Q: The target is an antitoxin Xre/MbcA/ParS-like toxin-binding domain-containing protein from Sphingobacteriaceae: MTIAQANLLKTIPSRVDTNITLGMIKADKVGPQHLQAIKDLTLFNDEKISDWLDISVKTFRSYKKPHSIIKARIKEHAVMALSLIKHGIEVFGTNENFATWLEKENFFFDKKAPIEFMDTHSGIKFIDDRLTGIEYGDNA

The starting binder is this nanobody, numbered sequentially: QLQLVESGGGLVQAGGSLRLSCTASGSTGITGWFRQGPGKEREFVAYIIVSSGSTYYADSVKGRFTISRDNAKNTLYLQMNSLKSEDTAVYYCAAISRADPLNEVWGKGTRVTVSS

Folding the sequences together gives this model.
């Protein structure tokens, strides 16, 4: 992770927060560097990230180029995804463990992998709520 | 590691009530009940997110079953009212904990039989 990428991530909430997300979009603070950060933090390939962003691989690669004009829906999705990734790394300790969990089917996600819910904003919030549950479980 | 022990299963007449218990040997973050009826796949019944107290129910049990937890005893409950023959199943307690969040933990199950 570069110094620039670390500074970028400081502006991203570590829990999914739709008000902050919409504020960042309105202030034009979301761009290609956010899409690159998703790839770098998740270790997923372009095809997988494109699937749950619901865009083509070509579009995803284009959006990572400097000065690209990115649709508001994708900006919102990207910030919410980054917030989820930050939260997941906090809970699982490493991005590798979080990525493993995202791809593993489990019964609390109706026998689906959590990553299958990332293609909607509601799905991302659903995942994030479960991360909070895991994070703050009962205290002994 | 985390262990879950269910109890409270038995034979009950349709329209009756039964309370299941699940005692955990350690901390749980998300915990809930699943069931497997004869010849069926294991299915969701209810779960609770321990930190918030938020509860979630399968449509087939809403209004009849209540999930709750006693945090001091590390015990999860399922109050089952207005039981129907289709509720006959082995009921399993399951949890995800902070200590090993990649792996769900399951109990051995407790059998509930609802006679008509």
């Amino acid at each position: 992770m570069t110094i620039a990428q670390a500074n970028l991530l400081k502006t991203i909430p570590s829990r999914v927060d739709t008000n902050i997300t919409l504020g960042m979009i309105k202030a034009d603070k979301v761009g290609p560097q956010h899409l690159q950060a998703i790839k770098d933090l998740t270790l997923f390939n372009d095809e997988k990230i494109s699937d749950w962003l619901d865009i083509s691989v070509k579009t995803f690669r284009s959006y990572k180029k400097p000065h690209s004009i990115i649709k508001a829906r994708i900006k919102e999705h990207a910030v919410m995804a980054l917030s989820l990734i930050k939260h997941g790394i906090e809970v699982f300790g490493t991005n590798e463990n979080f990525a493993t969990w995202l791809e593993k089917e489990n019964f609390f996600f109706d026998k689906k992998a959590p990553i299958e819910f990332m293609d909607t904003h509601s799905g991302i919030k659903f995942i994030d709520d479960r991360l909070t549950g895991i994070e703050y479980g009962d205290n002994a | 590691q985390l262990q879950l022990v269910e109890s409270g299963g038995g034979l009950v007449q349709a329209g009756g009530s039964l309370r299941l218990s699940c005692t955990a040997s350690g901390s749980t973050g998300i915990t809930g009940w699943f069931r497997q009826g004869p010849g069926k796949e294991r299915e969701f019944v209810a779960y609770i997110i321990v930190s918030s107290g938020s509860t979630y129910y399968a449509d087939s049990v809403k209004g009849r079953f209540t999930i709750s937890r006693d945090n001091a005893k590390n015990t999860l409950y399922l109050q089952m009212n207005s039981l129907k023959s289709e509720d006959t199943a082995v009921y399993y307690c399951a949890a995800i904990s902070r200590a090993d969040p990649l792996n769900e933990v399951w109990g051995k199950g407790t059998r509930v039989t609802v006679s008509s």

A: All structures and binding outcomes here are computed predictions, not measurements.

Q: Pro101, in the binder's CDR3 loop, rests against target Phe92. Is P101Q better, worse or equivalent?

A: Worse, by prediction. Gln101 cannot be placed reliably, but a polar amide probably suits that aromatic neighbor poorly.

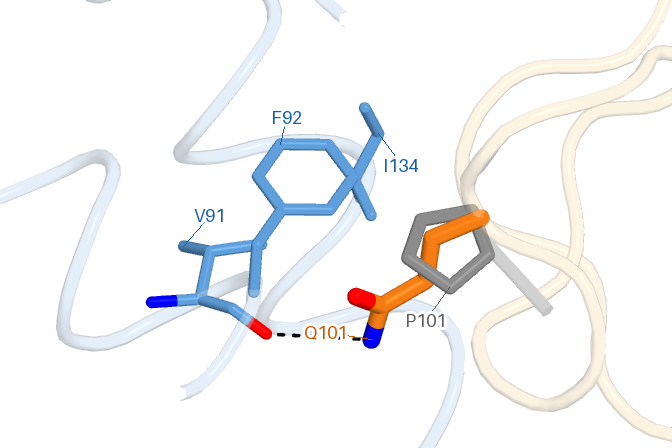
P101Q near target Val91, Phe92 and Ile134, with the old side chain gray, the new one orange and target residues blue. Each close-up shows one of several predicted models, with close polar atoms joined by dashes; the discussion ignores those that don't recur across predictions.

Q: Binder Tyr47 touches target Phe108 and hydrogen-bonds to Arg130, while binder Glu104 touches target Asn106 and Phe108 and bonds to Phe107's backbone. True or false: Y47F/E104D weakens predicted binding.

A: True, predicted binding weakens. Phe47 keeps the packing, but the shorter Asp104 scarcely reaches the target. Both hydrogen bonds disappear, and either loss could matter.

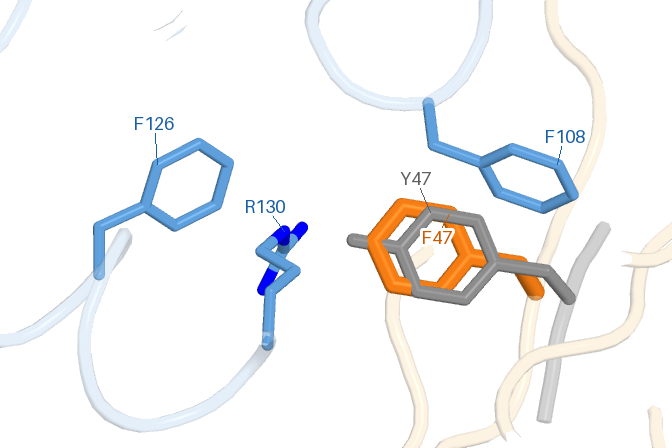
Y47F beside target Phe108, Phe126 and Arg130.

Q: Binder Gly26 has no lasting contact, Gly32 grazes target Phe108, and Asn103 hydrogen-bonds to target Lys104. Is weaker binding predicted for G26R/G32L/N103Y?

A: Yes, far weaker binding is predicted. No dependable pose emerges. Crowding at the former glycines or losing the hydrogen bond could be responsible.

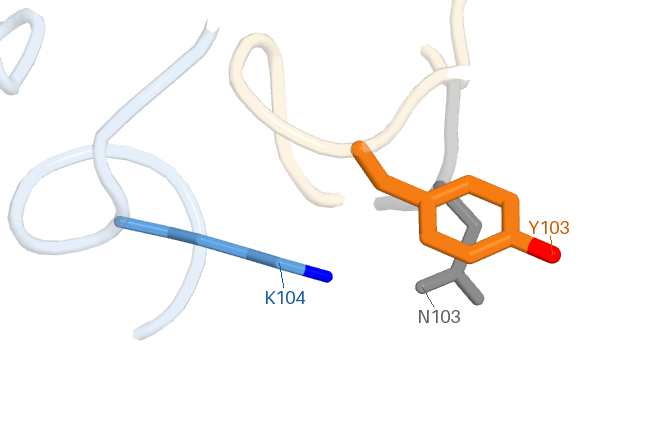
N103Y near target Lys104, with the variant laid onto the earlier pose.

Q: In CDR3, Leu102 lies against target Phe92 and Trp101, and its backbone hydrogen-bonds to target Lys104. Does L102P enhance modeled binding?

A: No, it greatly reduces predicted binding. The pose is uncertain, but proline restricts the backbone and lacks an amide hydrogen, so it may distort this loop.

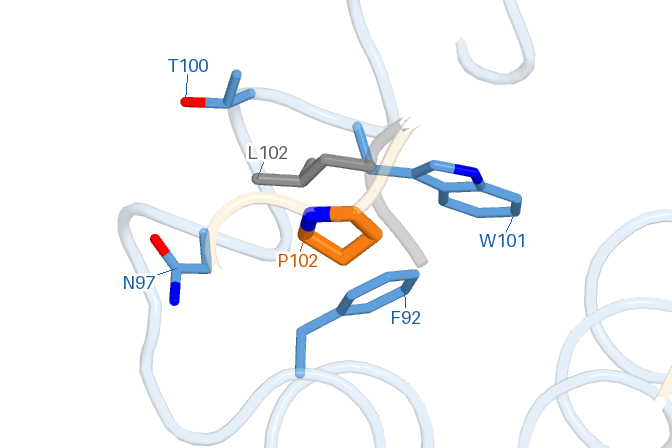
L102P among target Phe92, Asn97, Thr100 and Trp101.

Q: Binder Ile49 brushes target Asp129, Arg130 and Gly133; binder Arg98 touches target Glu135 and bonds to its backbone. How does I49H/R98Y compare?

A: It is predicted to bind far worse, with no trustworthy pose. Losing arginine's long hydrogen-bonding reach may contribute, though the swaps cannot be separated.

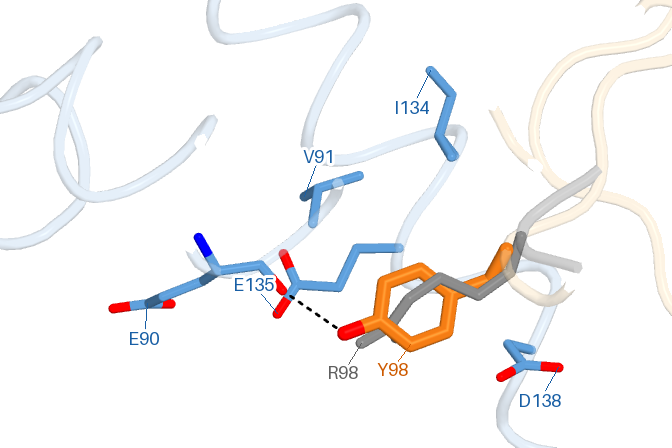
R98Y near target Val91, Ile134 and Glu135.

Q: Ile96 in CDR3 nestles against target Phe108 and Ile134. True or false: I96D is expected to bind less well than the best design so far.

A: True, far less well in the prediction. Its contacts are unresolved, but burying a charge between hydrophobic side chains is probably costly.

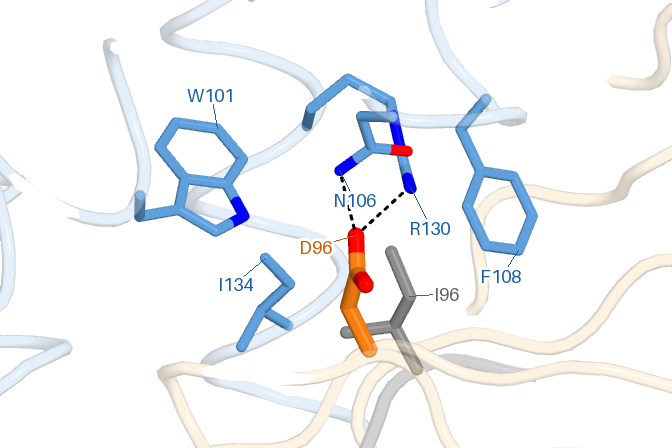
I96D with target Phe108, Ile134 and their neighbors.

Q: Returning to binder Leu102, against target Phe92 and Trp101, is L102M expected to weaken binding?

A: No, better binding is expected, and this swap is kept. Met102 retains leucine's contacts and adds target Thr100, perhaps because its longer, flexible chain fits the surface better. Binder Arg98 and Pro101 also engage target Val91, while binder Ile30 leaves target Gly133.

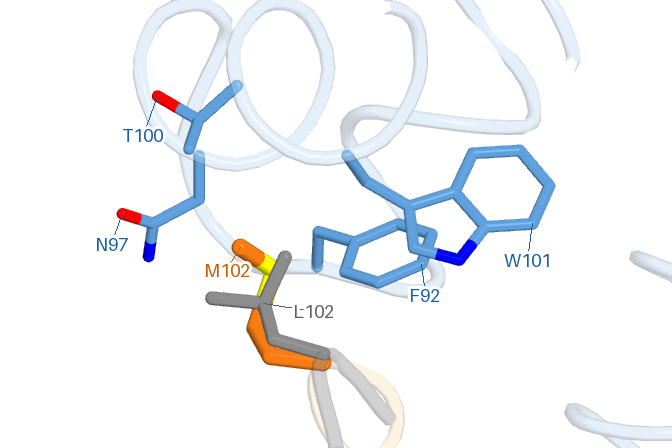
L102M among target Phe92, Asn97, Thr100 and Trp101.

Q: Binder Ile30 touches target Phe108, Arg130 and Ile134. Binder Gly32 grazes Phe108, and Ile49 meets Arg130. Does adding I30L/G32T/I49F enhance predicted binding?

A: No, it reduces modeled binding, and the pose shifts. Thr32 meets target Phe108 and Phe49 reaches target Phe126 and Asp129, but Leu30 has no stable contact and binder Tyr47 leaves Phe108. The new contacts apparently fail to repay those lost.

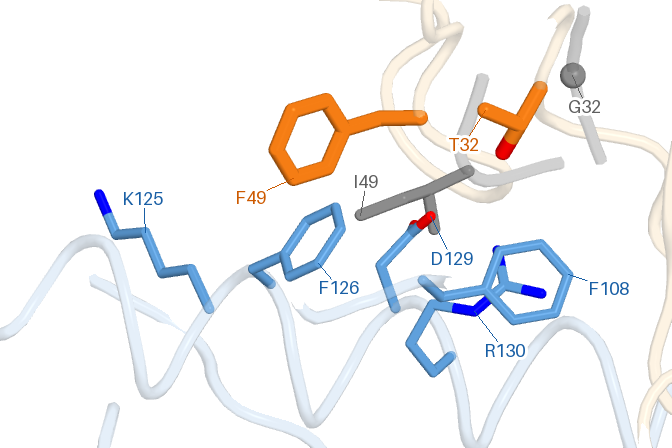
I49F and G32T near target Phe108, Phe126 and Asp129, with the old binder laid onto the new pose.

Q: Binder Ile30, Ala94 and Glu104 all touch target Phe108, with Glu104 also bonding to target Phe107's backbone. Is I30Y/A94V/E104L better, worse or equivalent?

A: Far worse, by prediction, and without a reliable pose. Larger residues at 30 and 94 may crowd Phe108, and leucine's side chain cannot make glutamate's hydrogen bond.

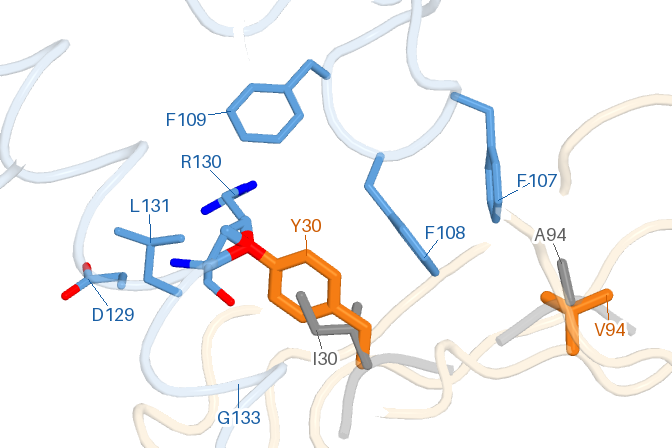
I30Y and A94V around target Phe107, Phe108 and Arg130.

Q: Binder Ile30 and Tyr47 both lean on target Phe108 and Arg130. True or false: I30L/Y47F is expected to bind less well than the best design so far.

A: True, it is predicted to bind less well. Both positions keep their packing partners, but the hydrogen bond to Arg130 goes. Both steps containing Y47F lose ground, suggesting the hydroxyl matters, though neither isolates it.

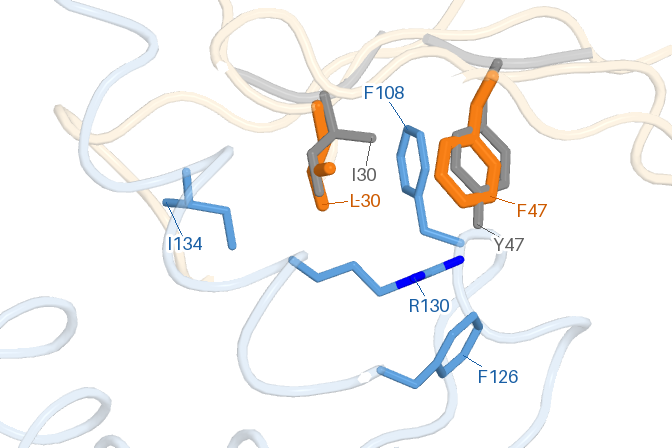
I30L and Y47F beside target Phe108, Arg130 and Ile134.

Q: Ser51 in CDR2 touches target Tyr136, and Ser97 in CDR3 skims target Ile134. Is weaker binding expected with S51Y/S97D?

A: No, better binding is predicted, and both swaps join L102M. Tyr51 spreads across target Thr132, Gly133 and Tyr136, while Asp97 makes no persistent contact. Binder Thr28 and Thr31 gain hydrogen bonds to target Asp138, though binder Ala94 and Arg98 lose contacts. The ring's broader coverage of the helix is a plausible cause, but it is not tested alone.

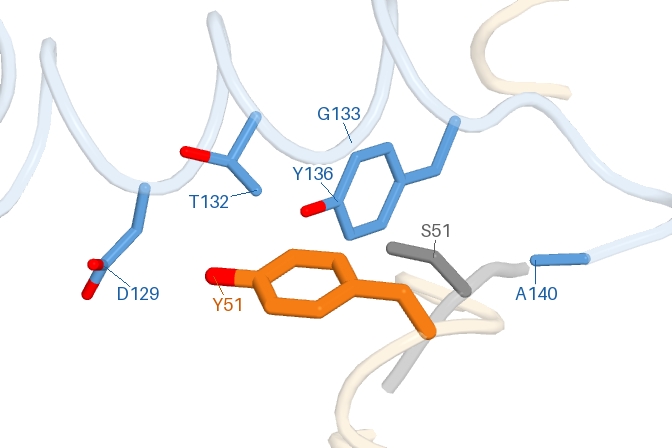
S51Y near target Thr132, Gly133 and Tyr136.

Q: Thr31 in CDR1 now hydrogen-bonds to target Asp138 through both backbone and side chain. Does T31M enhance computed binding?

A: No, predicted binding falls. Met31 only brushes target Phe108, and binder positions 28, 31 and 69 all lose hydrogen bonds to Asp138. Despite gains elsewhere, replacing the small hydroxyl-bearing residue seems to unravel a polar network.

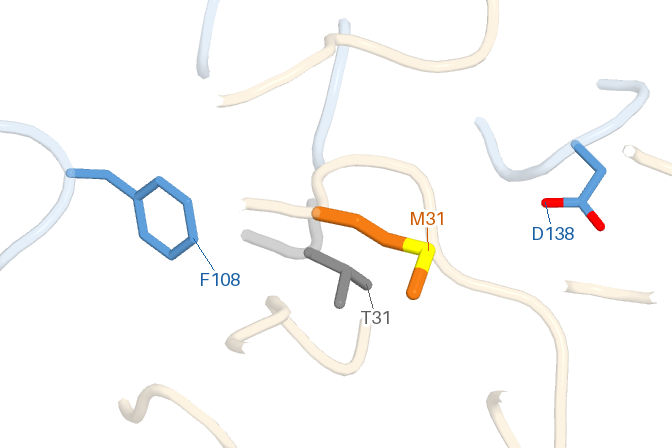
T31M with target Phe108 and Asp138.

Q: Binder Ser27 and Asp97 currently lack stable contacts, and Glu104 touches target Asn106. How does S27D/D97T/E104N compare with the best design so far?

A: It is predicted to bind better, and all three swaps carry forward. Asn104 hydrogen-bonds to target Asn106 and touches Phe108, while Thr97 grazes target Ile134. Asp27 meets target Gly137 and bonds to Asp138's backbone, despite their like charges. Binder Gly29 gains a bond to Asp138 as Thr31 loses its own. Better-placed hydrogen bonds may explain the gain, but no single swap can be credited.

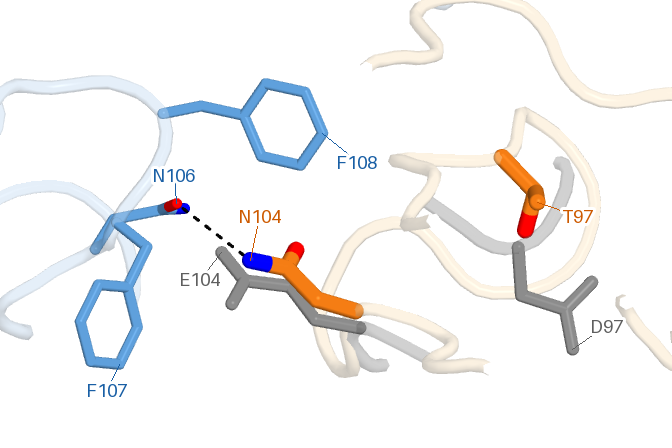
E104N and D97T with target Asn106, Phe107 and Phe108.

Q: Binder Gly26 skims target Asp138. Binder Ala94 and Ile96 press on target Phe108, with Ile96 also meeting target Ile134. True or false: G26N/A94D/I96F weakens predicted binding.

A: True, computed binding is far weaker. The pose is unresolved, but a new charge and a bulky ring beside Phe108 could each disrupt the fit.

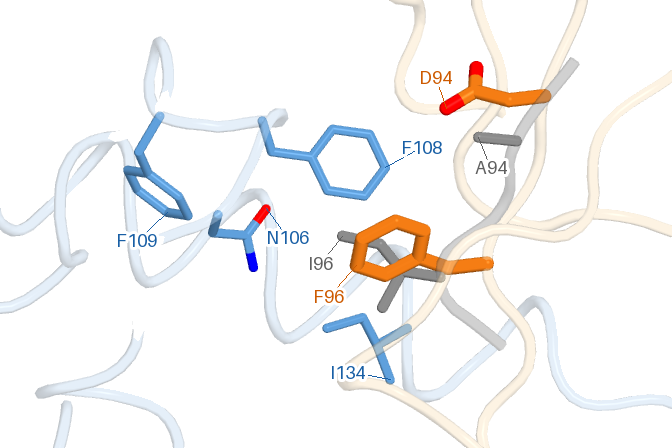
I96F and A94D near target Asn106, Phe108 and Ile134.

Q: The backbone of binder Gly29 hydrogen-bonds to target Asp138. Is G29D expected to bind less well?

A: Yes, it is predicted to bind much less well, and no convincing pose appears. Aspartate may repel Asp138, or the loop may need glycine's backbone freedom.

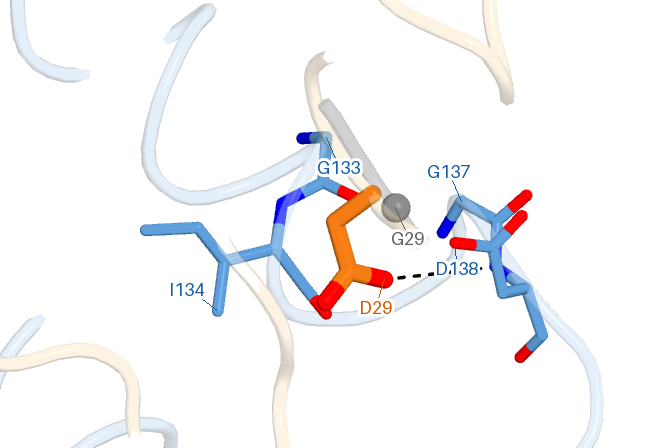
G29D near target Gly133, Ile134, Gly137 and Asp138.

Q: Binder Ile30 contacts target Phe108, Arg130, Gly133 and Ile134. Binder Tyr56 touches Arg130, and Arg98 bonds to target Glu135's backbone. Does I30Q/Y56S/R98H enhance modeled binding?

A: No, it sharply reduces predicted binding. The new contacts cannot be assigned, but polarity at 30, a missing ring at 56 and shorter reach at 98 could all contribute.

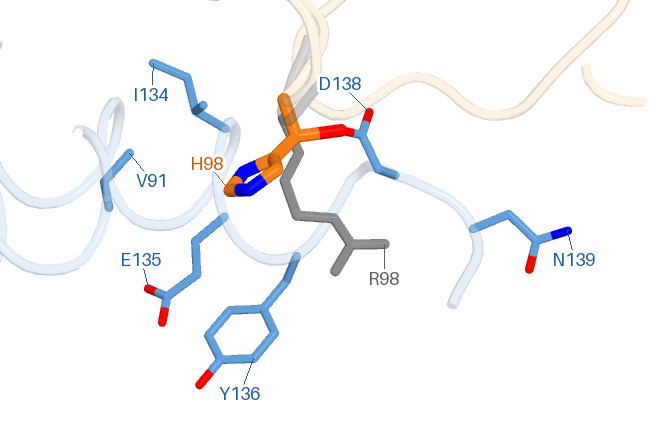
R98H near target Val91, Ile134 and Glu135.

Q: Which design is best overall?

A: The one carrying S27D/S51Y/S97T/L102M/E104N. It has a confidently modeled interface and is predicted to bind far better than the start: QLQLVESGGGLVQAGGSLRLSCTASGDTGITGWFRQGPGKEREFVAYIIVYSGSTYYADSVKGRFTISRDNAKNTLYLQMNSLKSEDTAVYYCAAITRADPMNNVWGKGTRVTVSS

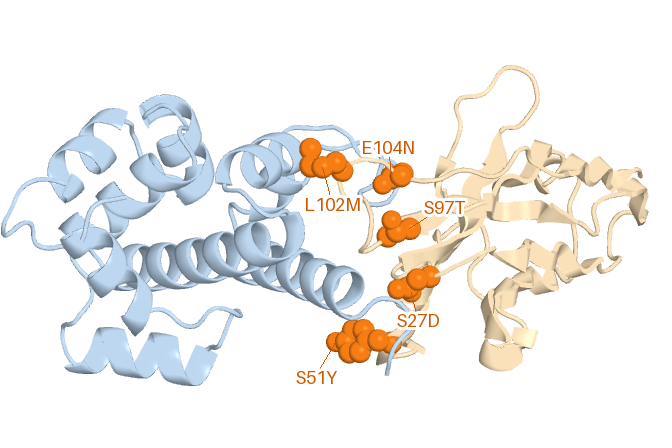
The whole final complex, with the target pale blue, the binder pale orange and side chains that differ from the start as orange spheres.

Q: What does this target want from a binder?

A: The predictions favor a snug hydrophobic surround for target Phe107, Phe108 and Ile134, supplied by binder Ile30, Phe34, Tyr47, Ala94, Ile96 and Trp106. Against target Phe92, they favor proline at binder position 101 and flexible methionine at 102.

Around that core, they favor a CDR1 that hydrogen-bonds to target Asp138, with glycine at 29 and threonine at 31. Binder Tyr47 bonds to target Arg130, and binder Arg98 to target Glu135's backbone. Salt bridges join binder Glu41 to target Lys111 and binder Arg69 to Asp138, though no swap tests them. An aromatic ring at 51 and a neutral amide at 104 look useful, on evidence from combined swaps only.

Single swaps argue against negative charge at 29 or 96, methionine at 31, glutamine at 101 and proline at 102. Combined swaps suggest also avoiding extra bulk around target Phe108 and the loss of binder Tyr47's hydroxyl.